The binder covers a patch of Endonuclease YncB, a thermonuclease-family protein from Hyphomicrobiales, where a helix runs alongside loops from the N-terminal and middle parts of the chain. Nonpolar side chains share this surface with charged and polar ones.

Target sequence: MTATRFALSLVFVLTAFPVAAADPDSLTICSGPNRAERKVTCLVDGDTGWERGVKWRLEGVDTPEYAAHAECPEEPEKAAQSTMRMLELMQGGYKIEWLGEKGGAGRDLVRIWLSDGRDAGQVLIEEGFAVQWPHRPRVFCEVHP

The starting design is a helical minibinder of 77 residues: SEAEKKLLKALKEAAKSGDGFGLSEEERKLLAQALSEKYQRRAVAQILHLVESGFSTEKAIKIFLKAFKPMLERAKQ

Modelled complex:
């Protein structure tokens, strides 16, 4: 047996970068069942998503609800707008801070930090796409006379 | 998924003609932009989510386009 068989290992070490973490530019809206099993990374709405099969929820931030849970006719449009904005922000690059606590429905509470150092949840609030939780009911609905 | 493929086919037809969903010319053009390679996956996923939430396909498209137009305007800046 010759001692010369293993130059191959060195080449693989030089090219060992992780198989992709989710490409932020490919981030999209969640669809389909079995998300934990499929280990999906996708956005549910402006304050909720999945990261490699772990469901997360923004701490202290609330976004409008889609039709099934909307409190007024204008809320689903606001939900679509906040979801689209959050997708834009996260597609620019993000990191998740896992707070080590559970929120409602057993979701992991997080903060999401954008590539420029901003807190995504606070950006949504500042731009009018979200509110600080807790808040009054119907916060995303027009005040009626 | 099969639901996404079926929806995508319907959206492409709507972007060409507009007759099937009552889209204005502006809405038809926006939908065509949303079906470009860059945006198609998010457009189909979000419209499908709205349909699954109880909206008609026409209404889901219009809600989506109202959110999509400002997003495009931000992307140009």
């Amino acid at each position: 047996m010759t001692a010369t068989r293993f130059a191959l290992s060195l080449v693989f070490v030089l090219t060992a970068f992780p198989v992709a973490a989710a490409d932020p530019d490919s981030l999209t809206i969640c669809s389909g069942p079995n998300r934990a099993e499929r280990k999906v990374t996708c956005l549910v709405d402006g304050d909720t998503g999945w990261e490699r099969g772990v469901k997360w929820r923004l701490e202290g931030v609330d976004t409008p609800e889609y039709a099934a849970h909307a409190e007024c006719p204008e809320e689903p449009e606001k939900a679509a707008q906040s979801t689209m904005r959050m997708l834009e922000l996260m597609q620019g690059g993000y990191k998740i801070e896992w707070l080590g606590e559970k929120g409602g429905a057993g979701r992991d509470l997080v903060r999401i930090w954008l590539s420029d150092g901003r807190d995504a949840g606070q950006v949504l609030i500042e731009e009018g796409f979200a509110v600080q939780w807790p808040h009054r009911p119907r916060v995303f609905c027009e005040v009626h006379p | 998924s099969e639901a996404e493929k079926k929806l995508l086919k319907a959206l492409k037809e709507a972007a060409k003609s507009g007759d099937g969903f009552g889209l204005s010319e502006e809405e038809r053009k926006l939908l065509a932009q949303a079906l470009s390679e860059k945006y198609q996956r998010r457009a189909v996923a979000q419209i499908l989510h709205l349909v699954e939430s109880g909206f008609s396909t026409e209404k889901a498209i219009k809600i989506f386009l109202k959110a999509f137009k400002p997003m495009l305007e931000r992307a140009k800046q």

All structures and binding outcomes here are predictions, with no affinity measurements behind them. Each mutant is compared with the parent, meaning the best design so far.

At the start, binder helix 3 lies against target I29, Y66 and L87, while binder helix 4 follows the target helix from E77 to E88.

## Mutant 1: A45F + A67G

A45F + A67G leaves computed binding about the same, and the parent stays. In the parent, A45 on helix 3 rests on target I29, and A67 on helix 4 sits against target A80, Q81 and M84. One substitution adds bulk and the other removes it, but the mutant cannot be placed reliably on the target, so the tie is weak evidence that either is harmless.

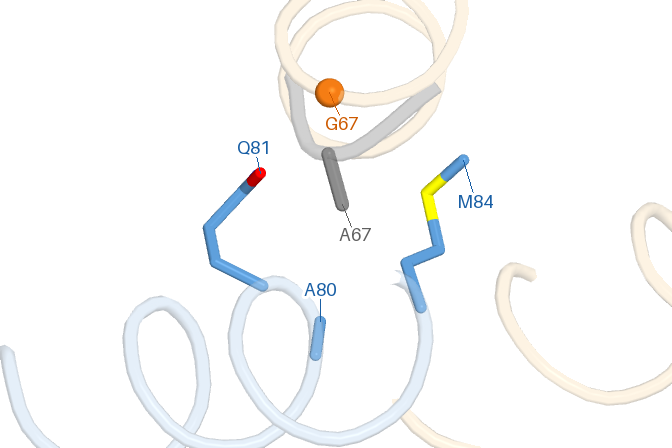
Binder A67G beside target A80, Q81 and M84, with the old side chain gray, the new residue orange and the target blue. Each close-up shows one of several predicted models, with close polar atoms joined by dashes; the discussion ignores those that don't recur across predictions.

## Mutant 2: E4Q + R74W

With E4Q + R74W, the modelled interaction gets weaker. The parent's E4, on helix 1, hydrogen-bonds to target S31, and its R74, on helix 4, forms a salt bridge with target E88 while lying against the like-charged R85. Tryptophan removes that repulsion but also the salt bridge, which may matter more, although the mutant's pose is uncertain and E4Q could contribute.

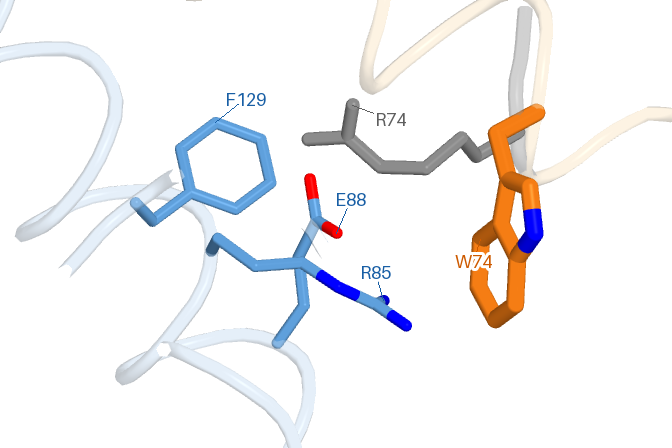
Binder R74W, laid onto the parent's pose, near target R85, E88 and F129.

## Mutant 3: A75K

A75K makes no appreciable difference to predicted binding and is not kept. The alanine, on helix 4, has no lasting contact with the target, and the lysine only grazes target E88 and Q91. A flexible charge at the rim probably stays too solvated to add much.

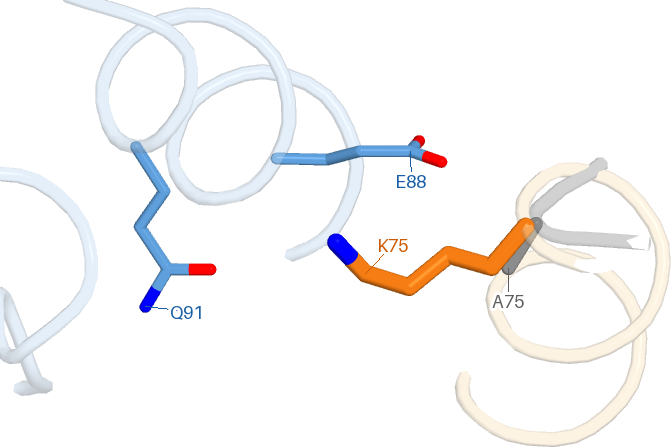
Binder A75K with target E88 and Q91.

## Mutant 4: R41F + F55M

R41F + F55M is predicted to impair binding. Binder R41, on helix 3, only brushes target S26 and T28, whereas F55, in the following loop, lies on target A67 and P76. Flexible methionine may cover that spot less well than a flat ring, but there is no dependable model of the mutant complex, and the two effects cannot be separated.

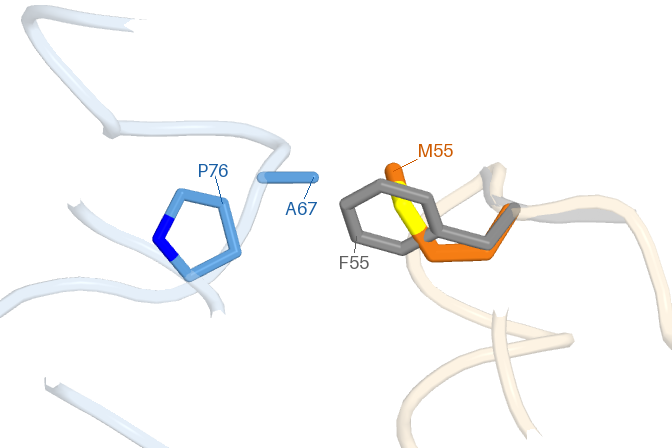
Binder F55M, superimposed on the parent's pose, beside target A67 and P76.

## Mutant 5: K66R + R74Q

For K66R + R74Q, the result is a predicted loss. Helix 4 of the parent makes salt bridges from K66 to target E77 and from R74 to target E88. Arginine preserves the charge at 66 while glutamine removes it at 74, making R74Q the likelier cause, though the new contacts are unresolved.

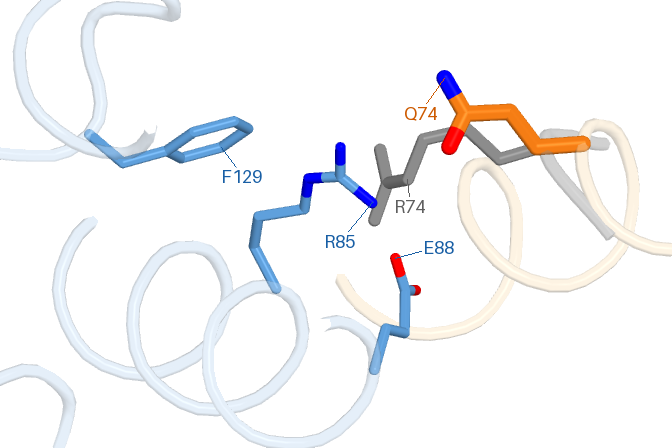
Binder R74Q, laid onto the parent's pose, with target R85, E88 and F129.

## Mutant 6: S53R

S53R is expected to reduce affinity. The serine, on helix 3, lies just within reach of target Y66, A67 and A68. Arginine may be too large to fit beside this loop, but no trustworthy pose is available to show a clash.

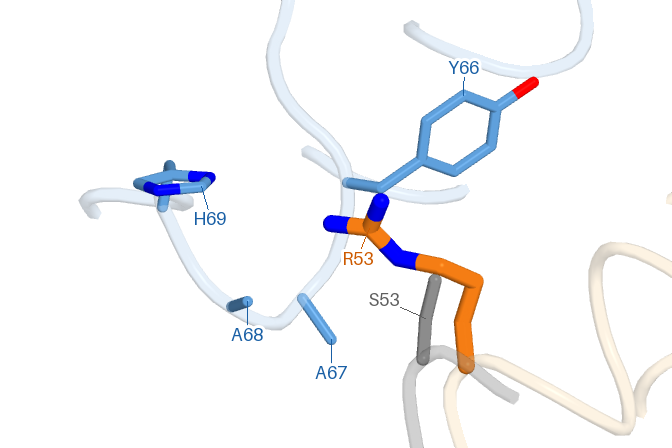
Binder S53R next to target Y66, A67, A68 and H69.

## Mutant 7: Q46F

Q46F brings a large predicted gain, and this mutant becomes the parent. The glutamine, on helix 3, hydrogen-bonds to target Y66. Phenylalanine gives up that bond and nestles among target I29, A80, T83 and M84, bridging the N-terminal loop and the helix. Burying a ring in this mostly nonpolar pocket plausibly repays more than a hydrogen bond for which water competes.

The effect spreads along helix 3. Binder H49 gains hydrogen bonds to the backbone of target C30 and V44, and binder E52 settles against target S31, suggesting that the ring seats the whole helix better.

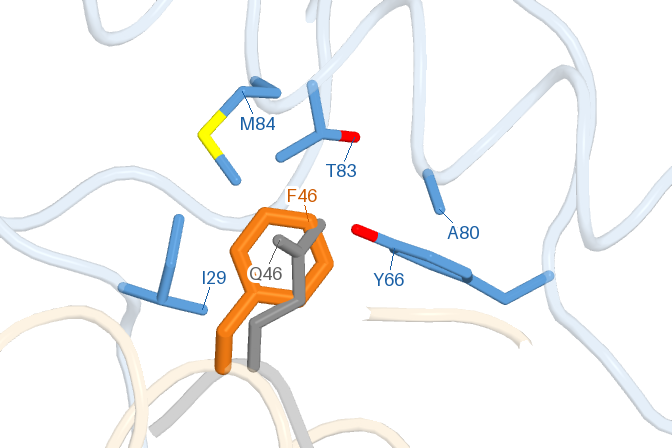
Binder Q46F among target I29, Y66, A80, T83 and M84.

## Mutant 8: R42W + F68I

When R42W + F68I is added to the new parent, computed binding goes down sharply. Binder R42, on helix 3, leans on target L87 and hydrogen-bonds to Q91. Tryptophan spreads over target T28, M84, L87 and Q91 and bonds to the L27 backbone. On helix 4, I68 meets target M84 more fully than F68 does.

Despite these additions, binder H49 loses its bonds to the target backbone and binder E52 leaves target S31. The local gains seem to come at the price of shifting helix 3, and either substitution could be responsible.

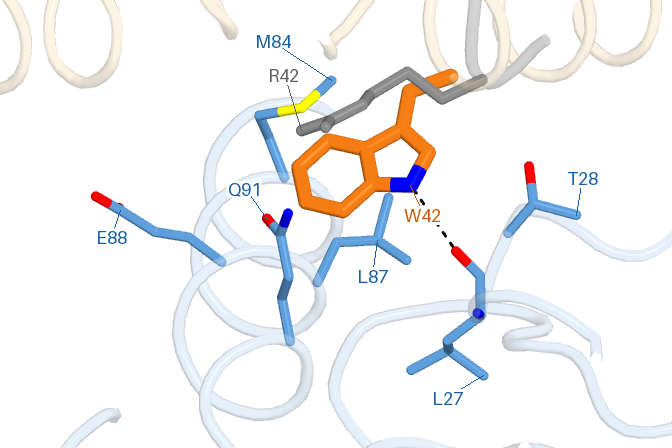
Binder R42W with target L27, T28, M84, L87, E88 and Q91.

## Mutant 9: F46W + S53G

F46W + S53G makes the modelled interaction much weaker, with no reliable pose. Tryptophan may overfill the pocket that binder F46 occupies between target I29 and M84. Binder S53 has no persistent target contact in this parent, but glycine there could destabilize helix 3.

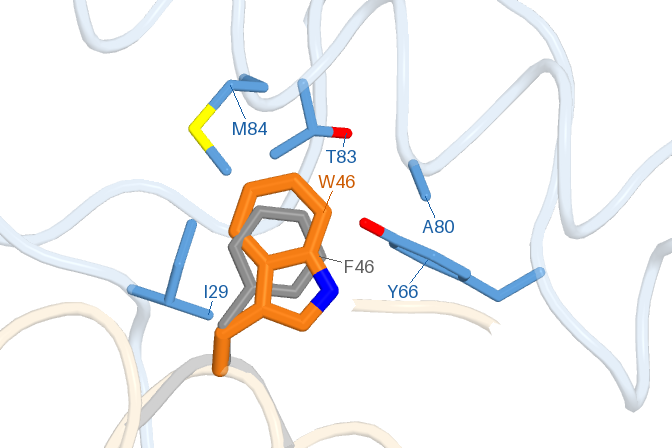
Binder F46W among target I29, Y66, A80, T83 and M84.

## Mutant 10: A67V

A67V is expected to reduce affinity greatly. Valine touches the same target residues as alanine: A80, Q81 and M84. Elsewhere, binder S53 gains contact with target Y66 and binder R74 with target E88, but binder H49 loses its bond to target C30, and binder E52 and I63 part from target S31 and P76, respectively. The branched side chain probably acts as a wedge between closely spaced helices.

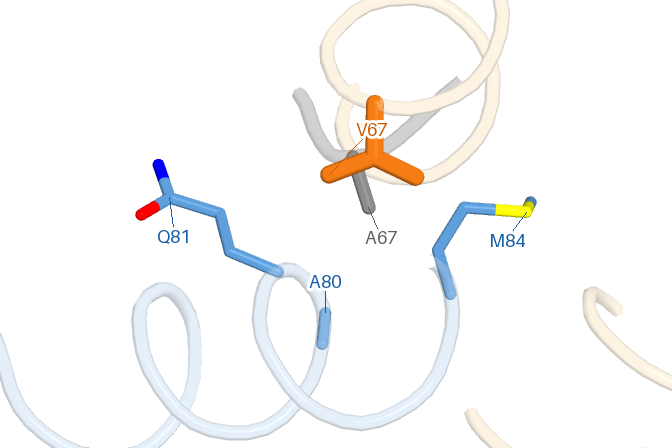
Binder A67V facing target A80, Q81 and M84.

## Mutant 11: R41Q + F46V

R41Q + F46V gives a predicted loss. Binder R41 hydrogen-bonds to the backbone of target S26 in this parent; glutamine instead bonds to the backbone of target I29 and rests on T28. Valine at 46 only skims target I29, Y66, A80 and M84.

Binder H49 loses its hold on target I29, C30 and V44, and new contacts from binder E4 to target S31 and binder S53 to target A67 do not compensate. An underfilled pocket is the likely explanation, although R41Q may share the blame.

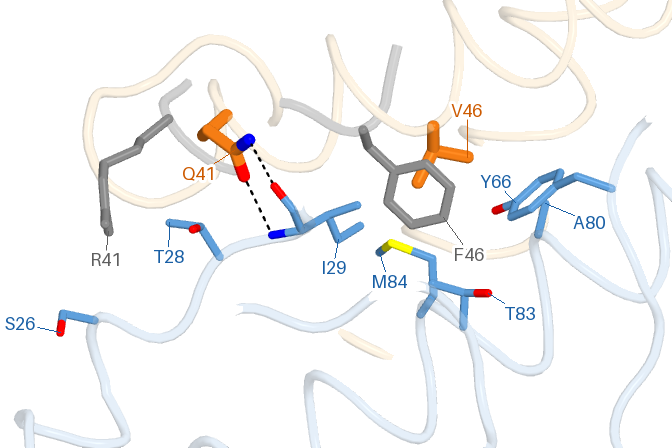
Binder R41Q + F46V with target S26, T28, I29, Y66, A80, T83 and M84.

## Mutant 12: R41K + R74N

With R41K + R74N, computed binding falls steeply. Lysine keeps the charge at 41 but may miss the backbone of target S26, and short, neutral asparagine cannot form the salt bridge to target E88. Both readings rest on the parent's contacts, since the mutant's placement is uncertain.

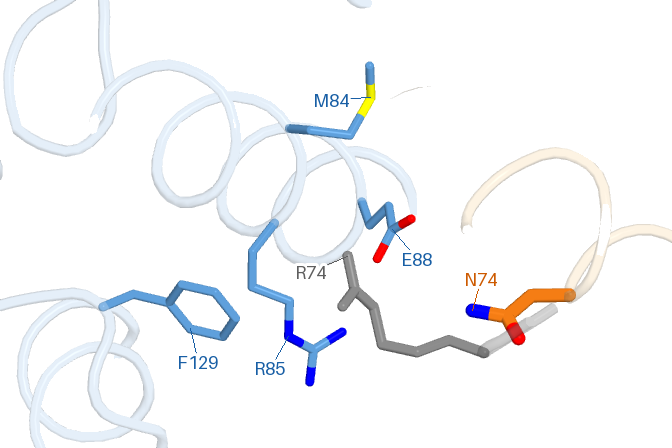
Binder R74N near target M84, R85, E88 and F129.

## Mutant 13: L50V + M71I

L50V + M71I is predicted to impair binding severely. In the parent, L50 on helix 3 contacts target Y66, and M71 on helix 4 stretches across target M84 and E88. Both replacements stay nonpolar but branch close to the backbone, which may cost reach and helix stability. The model offers no firm pose against which to check this.

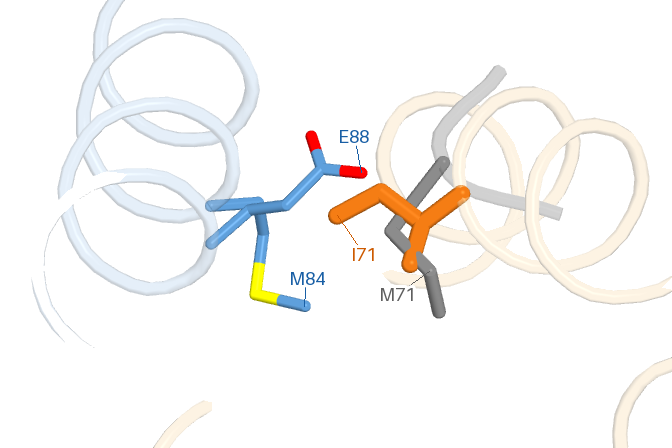
Binder M71I beside target M84 and E88.

## Mutant 14: I63P + R74F

I63P + R74F produces a large predicted loss and no well-defined complex. Binder I63 lies against target P76 and E77, and proline, lacking a backbone NH, could distort helix 4 there. Phenylalanine at 74 also forfeits the charge pairing with target E88.

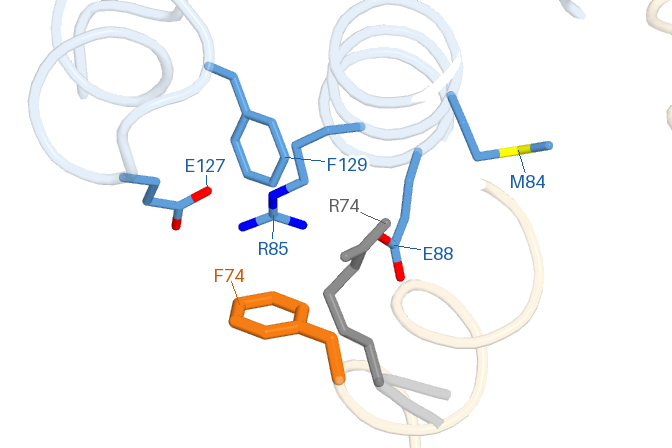
Binder R74F with target M84, R85, E88, E127 and F129.

## Mutant 15: I63L + R74Q

Under I63L + R74Q, the modelled interaction gets far weaker. Leucine suits a helix but presents a different shape to target P76 and E77, and glutamine removes the charge facing target E88. The new contacts cannot be assigned. Every mutant lacking binder R74 has fared worse, which points to its salt bridge, though each also carries a second substitution.

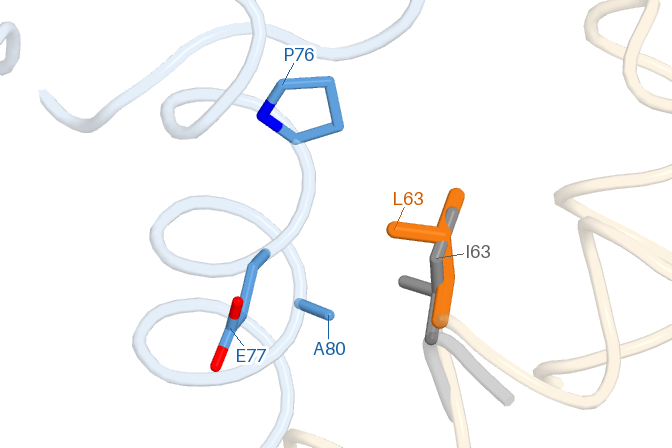
Binder I63L next to target P76, E77 and A80.

## Mutant 16: F55V + A67L

F55V + A67L is expected to lower affinity substantially. Valine offers less surface to target P76 than binder F55 does, and leucine must fit where alanine meets target A80, Q81 and M84. Crowding would agree with the A67V result, but it remains an inference without a credible pose.

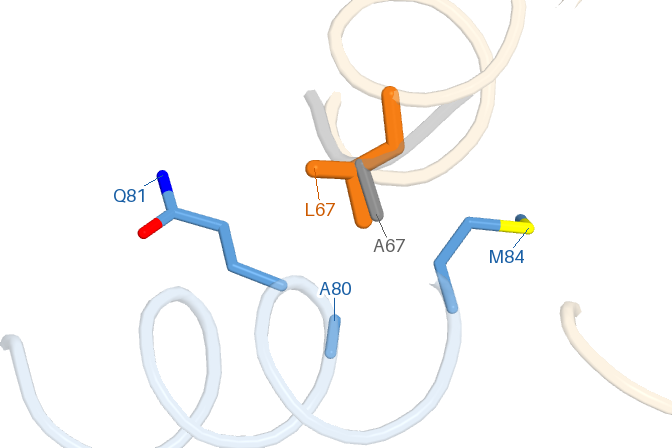
Binder A67L facing target A80, Q81 and M84.

## Mutant 17: F68L

F68L sends computed binding far down. Both side chains make only glancing contact with target M84, so direct contacts do not explain the result. However, binder H49 loses its bond to target C30, and binder E52 and I63 separate from target S31 and P76. The ring may brace the binder's own helices, a role that would also fit the loss in the mutant containing F68I.

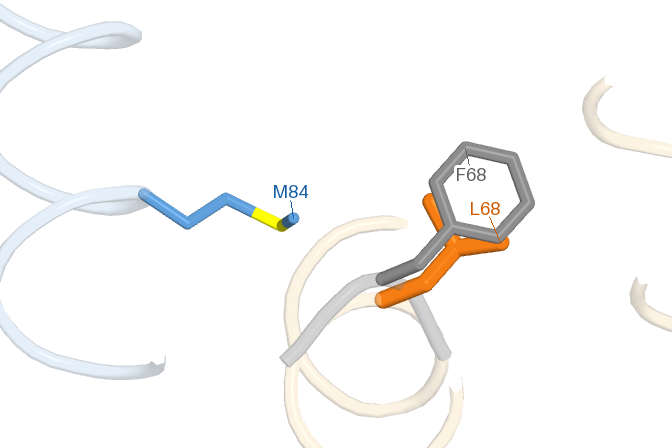
Binder F68L near target M84.

## Mutant 18: K5E + R42V

K5E + R42V is predicted to improve binding, and both substitutions are kept. Position 5, on helix 1, has no sustained target contact as either lysine or glutamate. Valine at 42 retains the contact with target L87 but drops the hydrogen bond to target Q91, and binder F68 now rests against target M84.

A compact side chain at 42 may let the surfaces close more snugly than arginine or tryptophan allows. The pair also makes the binder less positive, and neither substitution can be credited alone.

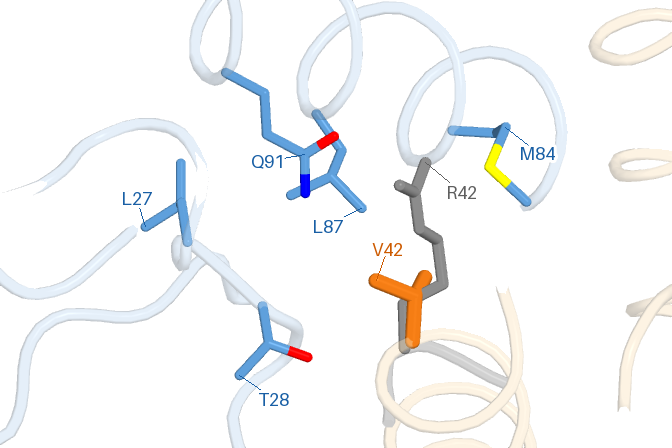
Binder R42V with target L27, T28, M84, L87 and Q91.

## What the target wants from a binder

The best design overall carries K5E + R42V + Q46F, with a confidently modelled interface and a large predicted gain over the start.

Final sequence: SEAEEKLLKALKEAAKSGDGFGLSEEERKLLAQALSEKYQRVAVAFILHLVESGFSTEKAIKIFLKAFKPMLERAKQ

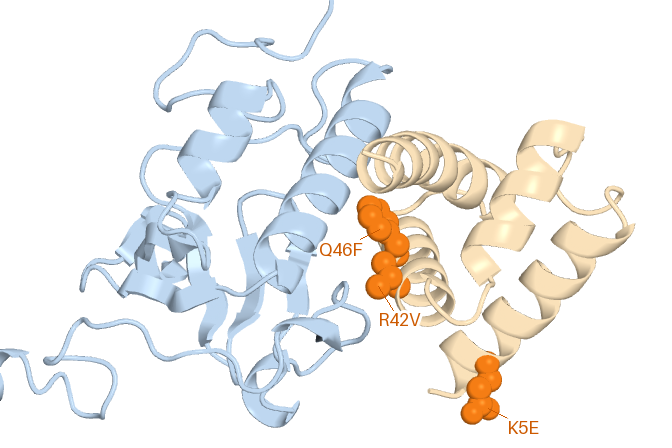
The whole final complex, with the target pale blue, the binder pale orange and the side chains of K5E + R42V + Q46F as orange spheres.

Above all, the predictions favor phenylalanine at binder position 46, filling the pocket formed by target I29, A80, T83 and M84. Glutamine does much less well, and mutants containing valine or tryptophan there also lose ground. Good seating of helix 3 goes with binder H49 bonding to the backbone of target C30 and V44, and binder E52 lying against target S31. A compact nonpolar residue at 42 appears sufficient against target L87.

On helix 4, the predictions favor a small residue at 67 and phenylalanine at 68, each supported by a single substitution. Less direct evidence, from paired substitutions, supports keeping binder R74 opposite target E88 and preserving the shapes of binder L50, F55, I63 and M71. They argue against extra bulk at 67, arginine at 53 and, more tentatively, proline within a contacting helix. Added contacts are not expected to help if they pull helix 3 away from the target's N-terminal loop.